The target is the Rho-binding antiterminator from Marinobacter.

Target sequence: MSASNPSPATMSWTLQQRLQEYARAMKLAEIIYQDPNGQVCVVHGVIRDVLSRAGRDFVVLGKGQVVSADHIIMIDGERLTKE

Starting nanobody, numbered sequentially along the chain: EVQLLESGGGEVQPGGSLRLSCAASGFTLSKSYMSWYRQAPGKQREWVSVITPSGSTVYAESVKGRFTISRDNAKNTLYLQMSSLRAEDTAVYYCAKINPSGDGLITYWGQGTLVTVKP

Here is the predicted structure of the unmutated complex.
Amino acid sequence: MSASNPSPATMSWTLQQRLQEYARAMKLAEIIYQDPNGQVCVVHGVIRDVLSRAGRDFVVLGKGQVVSADHIIMIDGERLTKE
Amino acid sequence: EVQLLESGGGEVQPGGSLRLSCAASGFTLSKSYMSWYRQAPGKQREWVSVITPSGSTVYAESVKGRFTISRDNAKNTLYLQMSSLRAEDTAVYYCAKINPSGDGLITYWGQGTLVTVKP
């Protein structure tokens, strides 16, 4: 059970911890996400960091792309699960 | 040269079904990230579904449970099985190939096939 009710841009605690683990390990990931125009993008890269700004979560990829967590469709074949 | 050719569009009654096809040439479809998009009159093009080389599939919320993306590797063809069609599904549907090389994503598009769900 979540200790708080996250905003629409905030990912679950479990997902946040998994992404932090990717960042710590410098693990190469297959990431599918939507850009601001709604187009599906695919990147194979490391997750450099997971950031929280103003109640929103973001993932920083190895080439510097910043992707809002709620725009991530799939990581390494696993769909993002909402609670 | 990469080419994508959509077919199978047409007119259908609400609640009906259609199967769209996308014949691919110039590349091995099963080793590519493939997707369907659609564009309704007066609206922005929107993502519908994606299938990965490993066979993982994801759907936009608006079509989840009604549409199924699939492929036939022997025919190098991508499919979109549409069921429980509604008026809001009326659109030109596009097949797309995404290159995940990392440097400048290149999206290859087909010419589209029109699906009209009668009111």

All structures and binding effects described here are computed by a model, not measured.

What does G102D, which adds an acidic side chain to the binder's CDR3, do to the starting design? The ranking stays about the same. Glycine only grazes target K63, whereas aspartate rests against it and forms a salt bridge. The new pairing brings no clear predicted gain, so the starting design remains the parent, the best design so far and the base for the next replacement.

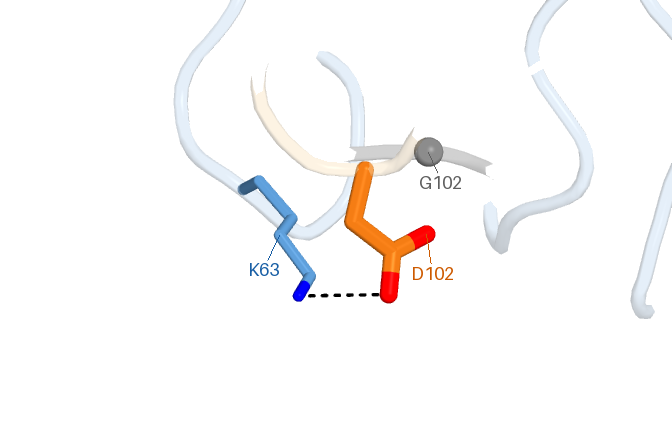
G102D beside target K63, with the old side chain in gray, the new one in orange and target residues in blue. Dashes in these pictures mark polar contacts in a single prediction; the text goes by what most predictions agree on, which may be fewer bonds.

Does the longer polar side chain of S56Q in CDR2 make a difference? It is computed to be neutral, and the parent is kept. Serine and glutamine both lie against target M74, and the extra reach finds no new partner.

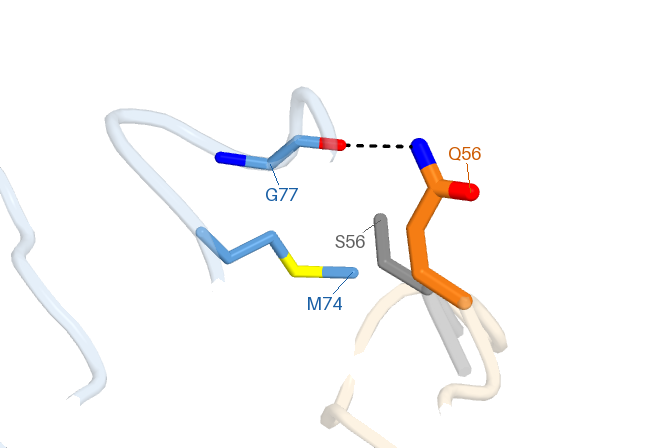
S56Q with target M74 and G77.

What happens when V58L in CDR2 is paired with P100L in CDR3? The design ranks far worse than the parent. Binder V58 normally sits against target I73, M74 and R79, while binder P100 brushes target V42. With both leucines, the model cannot place the nanobody reliably, so there are no new contacts to read and neither replacement can be singled out.

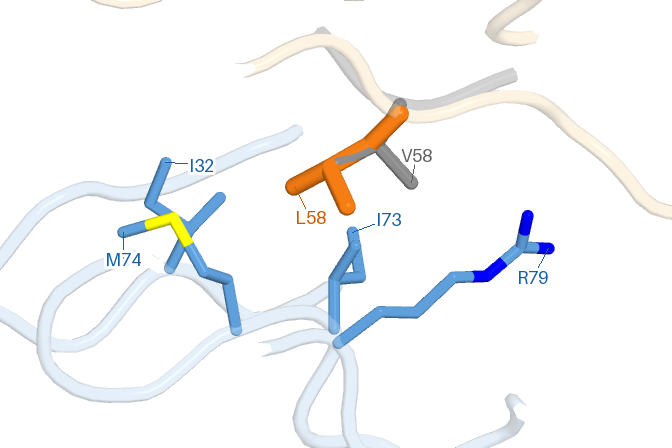
V58L among target I32, I73, M74 and R79.

How does the binder fare with Y33V in CDR1 and D103Y in CDR3? This pair is computed to be strongly unfavorable. In the parent, Y33 hydrogen-bonds to target E30 and H44 and packs against E30, I32 and V42, while binder D103 forms a salt bridge with target K63. The variant has no dependable pose. Valine lacks the hydroxyl and tyrosine lacks the charge, so either loss could contribute.

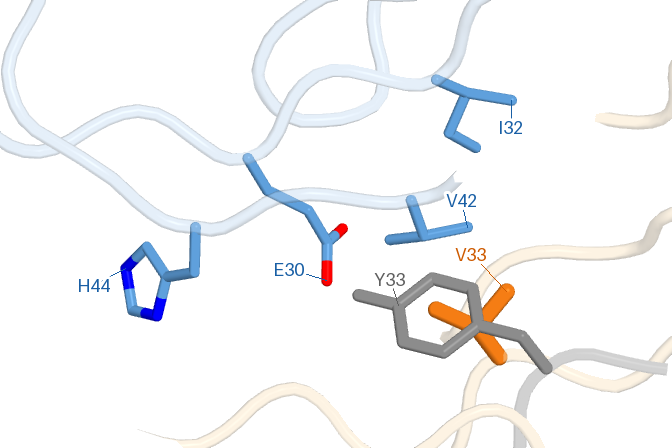
Y33V with target E30, I32, V42 and H44.

What about Y59E in CDR2 together with L105P in CDR3? The design ranks better and becomes the parent. Binder Y59 has no consistent target contact, and the glutamate just reaches target R79. Binder L105 skims target C41, while the proline makes no lasting contact. Attraction to the arginine or a stiffer CDR3 might help, but such faint contacts do not explain the gain or show which replacement supplies it.

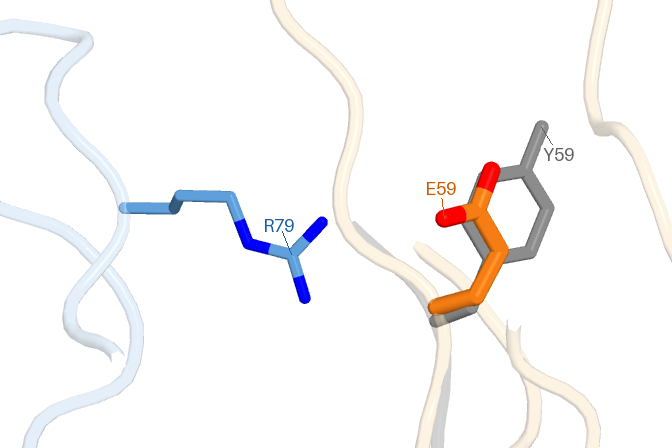
Y59E near target R79.

Does trimming a carbon from CDR3 with I98V matter? The design ranks level with the new parent, which stays in place. Both side chains touch target V40, and the smaller branched hydrophobe appears sufficient for that contact.

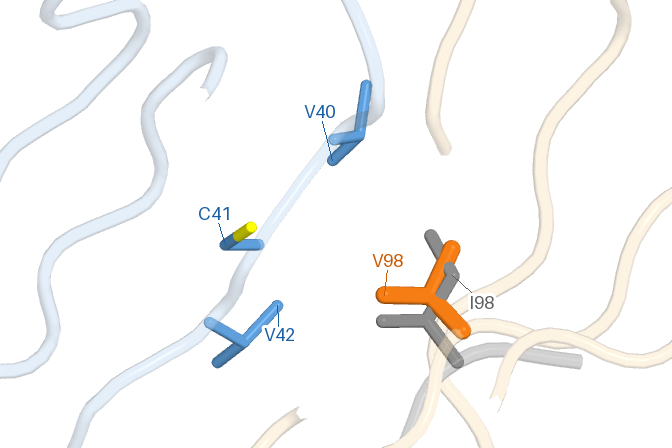
I98V alongside target V40, C41 and V42.

What does a larger aromatic ring do in Y33W? The replacement is computed to be unfavorable. Tryptophan still covers target E30, V42 and H44, but it loses tyrosine's contact with I32 and the hydrogen bonds to E30 and H44. This patch mixes polar and hydrophobic groups, and an aromatic surface alone seems unable to satisfy both.

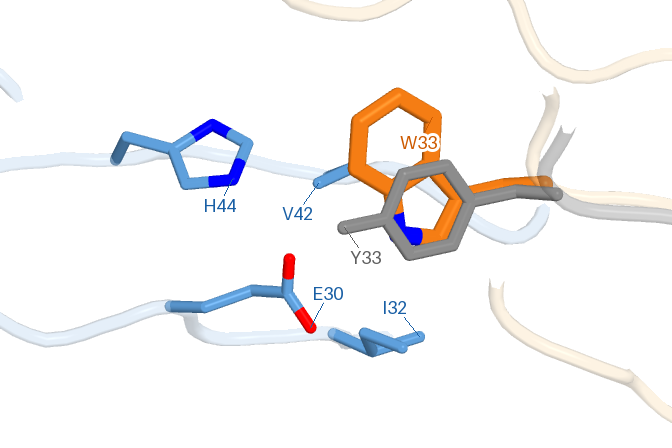
Y33W with target E30, I32, V42 and H44.

How do V58L and P100L behave on the parent that now carries E59 and P105? They rank worse, though this time the complex can be modelled. Binder L58 keeps valine's contacts with target I73, M74 and R79, and binder L100 keeps proline's with target V42 and H44. Elsewhere, binder E59 gains a salt bridge to target R79, while binder Y33 stops packing against target H44. That disturbance may matter, but it cannot be traced to either leucine alone.

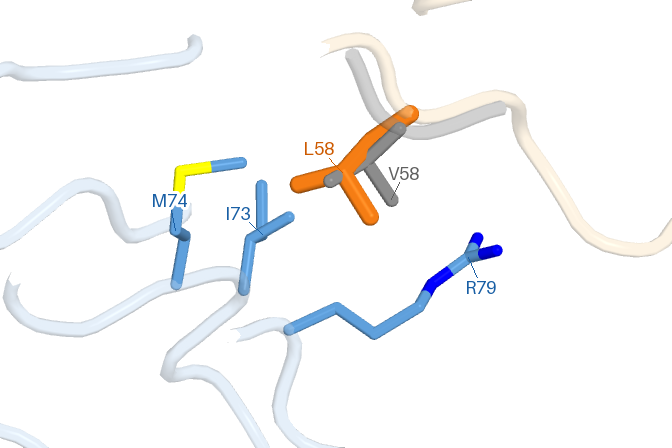
V58L beside target I73, M74 and R79.

What comes of Y33I, which swaps the CDR1 ring for a branched hydrophobe? It ranks worse than the parent. Isoleucine retains the hydrophobic contacts with target I32 and V42 but gives up both packing and hydrogen bonding with E30 and H44. It appears to serve only the nonpolar half of the patch.

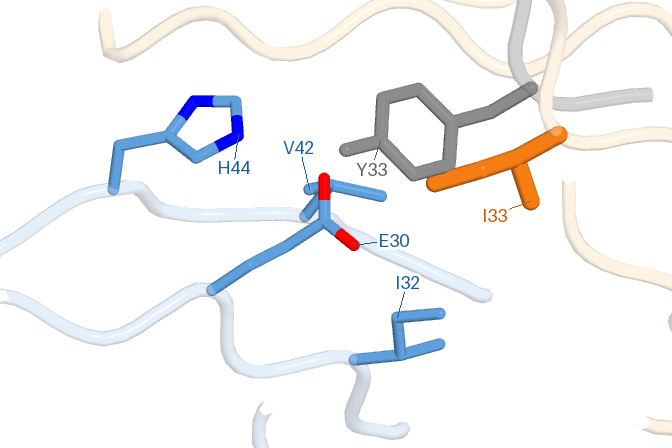
Y33I among target E30, I32, V42 and H44.

And if amide side chains enter CDR1 and CDR3, as Y33N and P100Q? The combination is computed to be unfavorable. Binder N33 touches only target V42, with none of tyrosine's hydrogen bonds. Binder Q100 merely grazes V42, where proline lies against both target V42 and H44. Nearby, binder V50 picks up target I32, and binder T52 shifts from target M74 to E30. These adjustments apparently do not make up for the losses at the replaced positions.

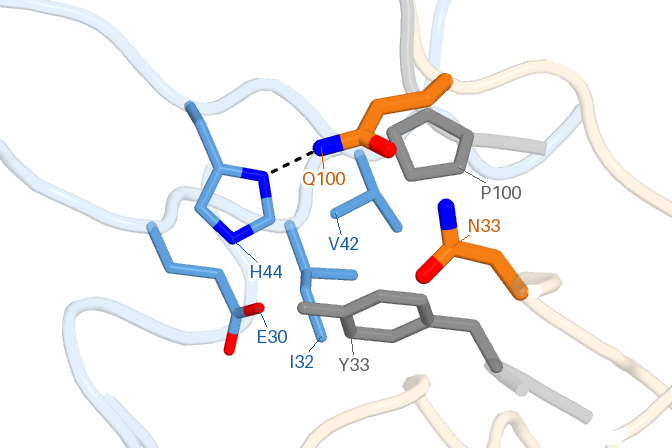
Y33N and P100Q with target E30, I32, V42 and H44.

How does Y33R fare, placing a positive charge near target E30? It ranks far worse. Arginine could in principle pair with the glutamate, but the model finds no trustworthy arrangement for the complex. A flexible, charged chain is probably a poor substitute for a ring that also lies against target I32 and V42.

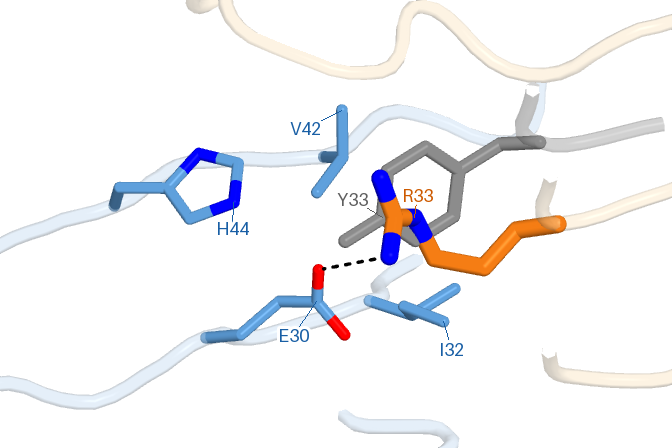
Y33R with target E30, I32, V42 and H44.

What about the uncharged Y33L? This is computed to be strongly unfavorable, and the binder's placement becomes uncertain. Leucine cannot supply tyrosine's hydrogen bonds to target E30 and H44. Neither can isoleucine, however, and the contacts do not explain why leucine costs more.

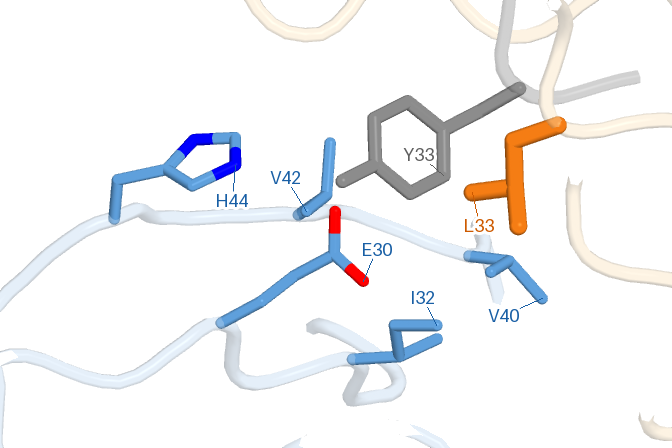
Y33L near target E30, I32, V40, V42 and H44.

Where does lysine fall, in Y33K? The design ranks far worse than the parent, again without a reliable pose. Like arginine, lysine offers a charge in exchange for tyrosine's flat ring and hydroxyl. Having target E30 nearby does not seem enough to make this a site for a cation.

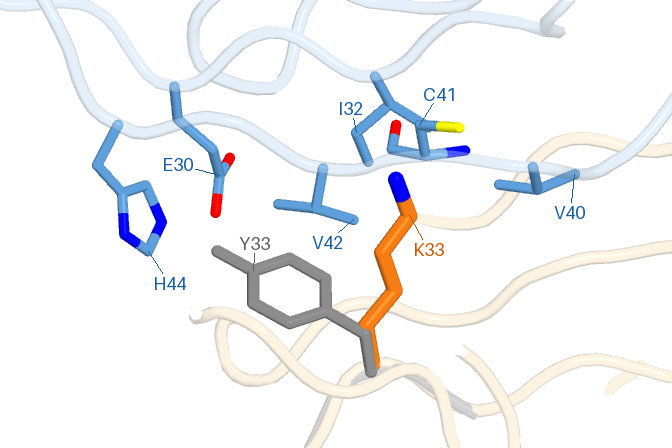
Y33K laid onto the parent's pose, with target E30, I32, V40, C41, V42 and H44.

What happens when V58W puts a large ring into CDR2? The replacement is computed to be favorable and is carried forward. Tryptophan keeps valine's contacts with target I73, M74 and R79 and extends to G77, although binder S56 loses touch with target M74. Glycine has no side chain, so the broad indole plausibly finds room to lie against that loop while still covering the hydrophobic strand residues.

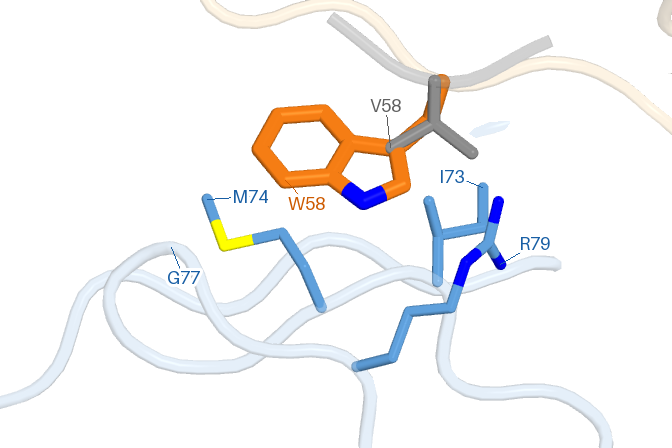
V58W with target I73, M74, G77 and R79.

How does this parent respond to I98V and G102F, both in CDR3? The design ranks worse. Binder V98 touches target V40 just as isoleucine does. Phenylalanine trades glycine's faint contact with target K63 for packing against Q65, and binder P100 comes away from target H44. Since I98V alone is neutral on an earlier parent, suspicion leans toward the bulky phenylalanine, though G102F is not tested by itself.

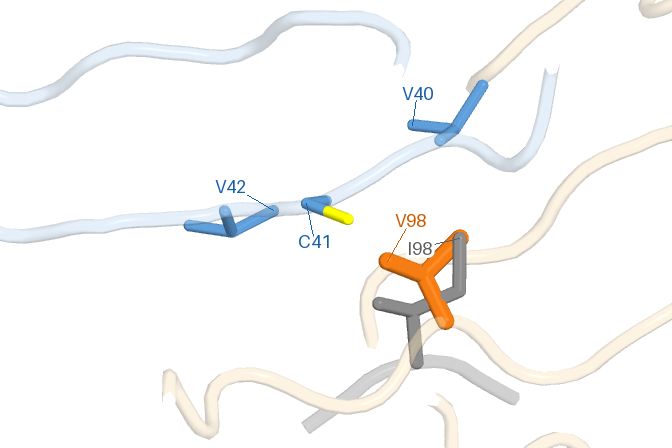
I98V beside target V40, C41 and V42.

Does adding a negative charge to CDR3 with G104E change anything? The computed effect is neutral, and the replacement is not kept. Neither glycine nor glutamate holds a steady contact with the target, so the charge has no evident partner.

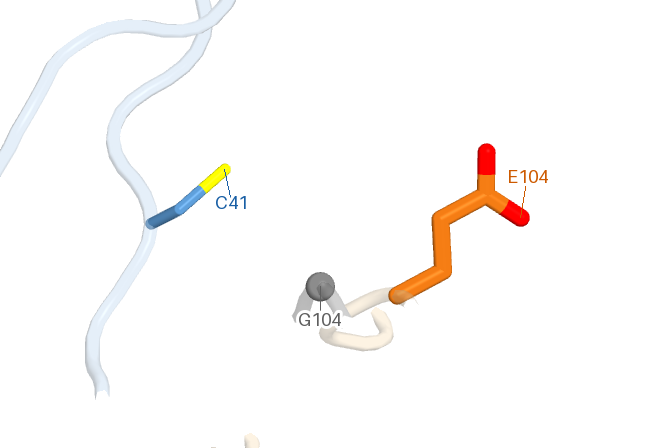
G104E with target C41.

What does G102D do now that the parent carries W58, E59 and P105? It ranks better and joins the parent. Where glycine hardly reaches target K63, aspartate packs against it and adds a backbone hydrogen bond to target Q65. Binder P105 also gains contact with target Q39, while binder W58 loses target R79. The same replacement is neutral in the starting design, which suggests that the intervening changes let CDR3 settle differently.

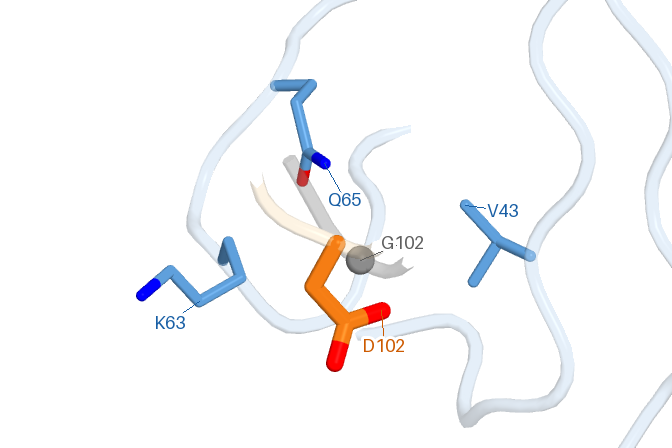
G102D among target V43, K63 and Q65.

What follows when P100A removes a proline ring from CDR3? The change is computed to be unfavorable. Alanine still touches target V42, and binder W58 regains target R79, but other CDR3 contacts fall away. Binder I98 leaves target V42, binder D102 loses its backbone hydrogen bond to target Q65, and binder P105 leaves target Q39. Proline restricts the backbone, so it may be holding the loop in a shape that positions its neighbors.

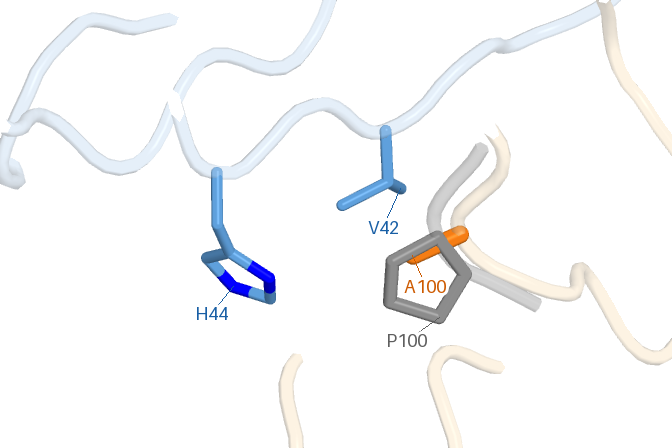
P100A beside target V42 and H44.

How does a smaller polar ring perform in Y33H? It ranks far worse than the parent. Histidine keeps a hydrogen bond to target E30 and packs against E30 and V42, but it loses I32 and all contact with H44. Binder S56 gains contacts with target M74 and G77, including a hydrogen bond to the G77 backbone, while binder W58 loses G77 and binder I98 loses target V42. The nanobody seems to shift, and bonding to target E30 alone does not recover what tyrosine provides.

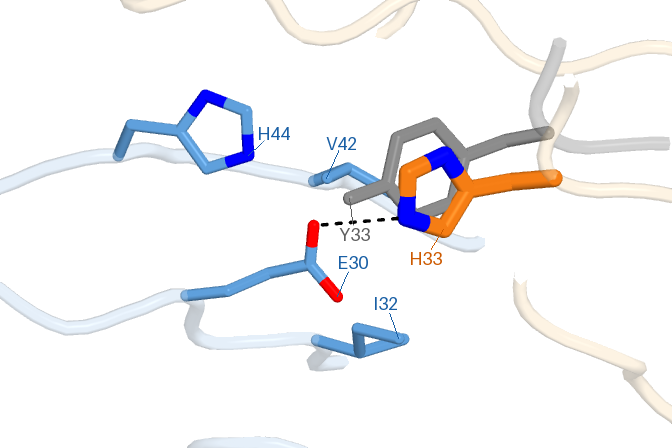
Y33H with target E30, I32, V42 and H44.

The best design overall carries V58W, Y59E, G102D and L105P. It ranks far better than the start, and its interface is predicted with confidence.

Final sequence: EVQLLESGGGEVQPGGSLRLSCAASGFTLSKSYMSWYRQAPGKQREWVSVITPSGSTWEAESVKGRFTISRDNAKNTLYLQMSSLRAEDTAVYYCAKINPSDDGPITYWGQGTLVTVKP

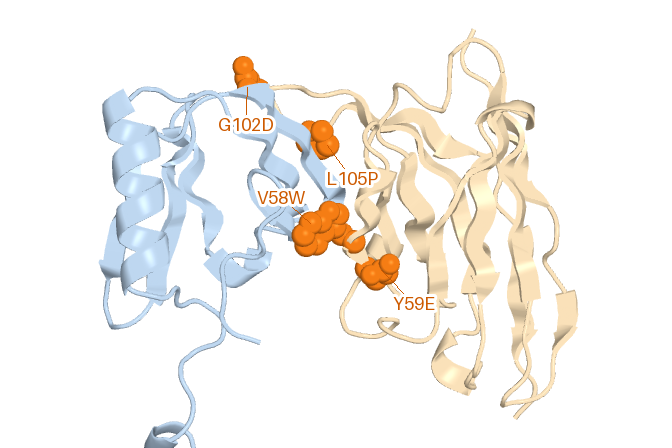
The whole final complex, with the target in pale blue, the binder in pale orange and the side chains that differ from the start as orange spheres.

Against this target, the predictions favor a binder that covers the hydrophobic strand residues I32, V40, V42, I73 and M74 while meeting the polar groups around them. The clearest preference is for tyrosine at binder position 33, where it packs against target E30, I32, V42 and H44 and hydrogen-bonds to E30 and H44. At binder position 58, the favored side chain is a broad tryptophan, which in the final model spans target I73, M74, G77 and E78.

In CDR3, the predictions favor a branched hydrophobe at 98 against target V40 and V42, proline at 100 against V42, and aspartate at 102 beside target K63 and Q65, the last only with the other retained replacements present. Binder E59 and P105 are supported as a pair, with the proline ending up against target Q39 and C41.

Other modelled contacts come from positions that are never varied, so their preferences are untested. Binder S101 makes a backbone-to-backbone hydrogen bond with target V42. In the binder's framework, Y37 and W47 both cover target V40, with Y37 also bonding to its backbone, and binder K64 forms a salt bridge with target E83 while sitting near the like charge of target R79.

The changes to avoid are replacing binder Y33, whether with a charged, aliphatic or other aromatic side chain, and giving up P100. A bulky ring at 102 is also suspect. A new salt bridge does not by itself signal stronger predicted binding, so each replacement is best judged together with the contacts it preserves or disturbs across the rest of the interface.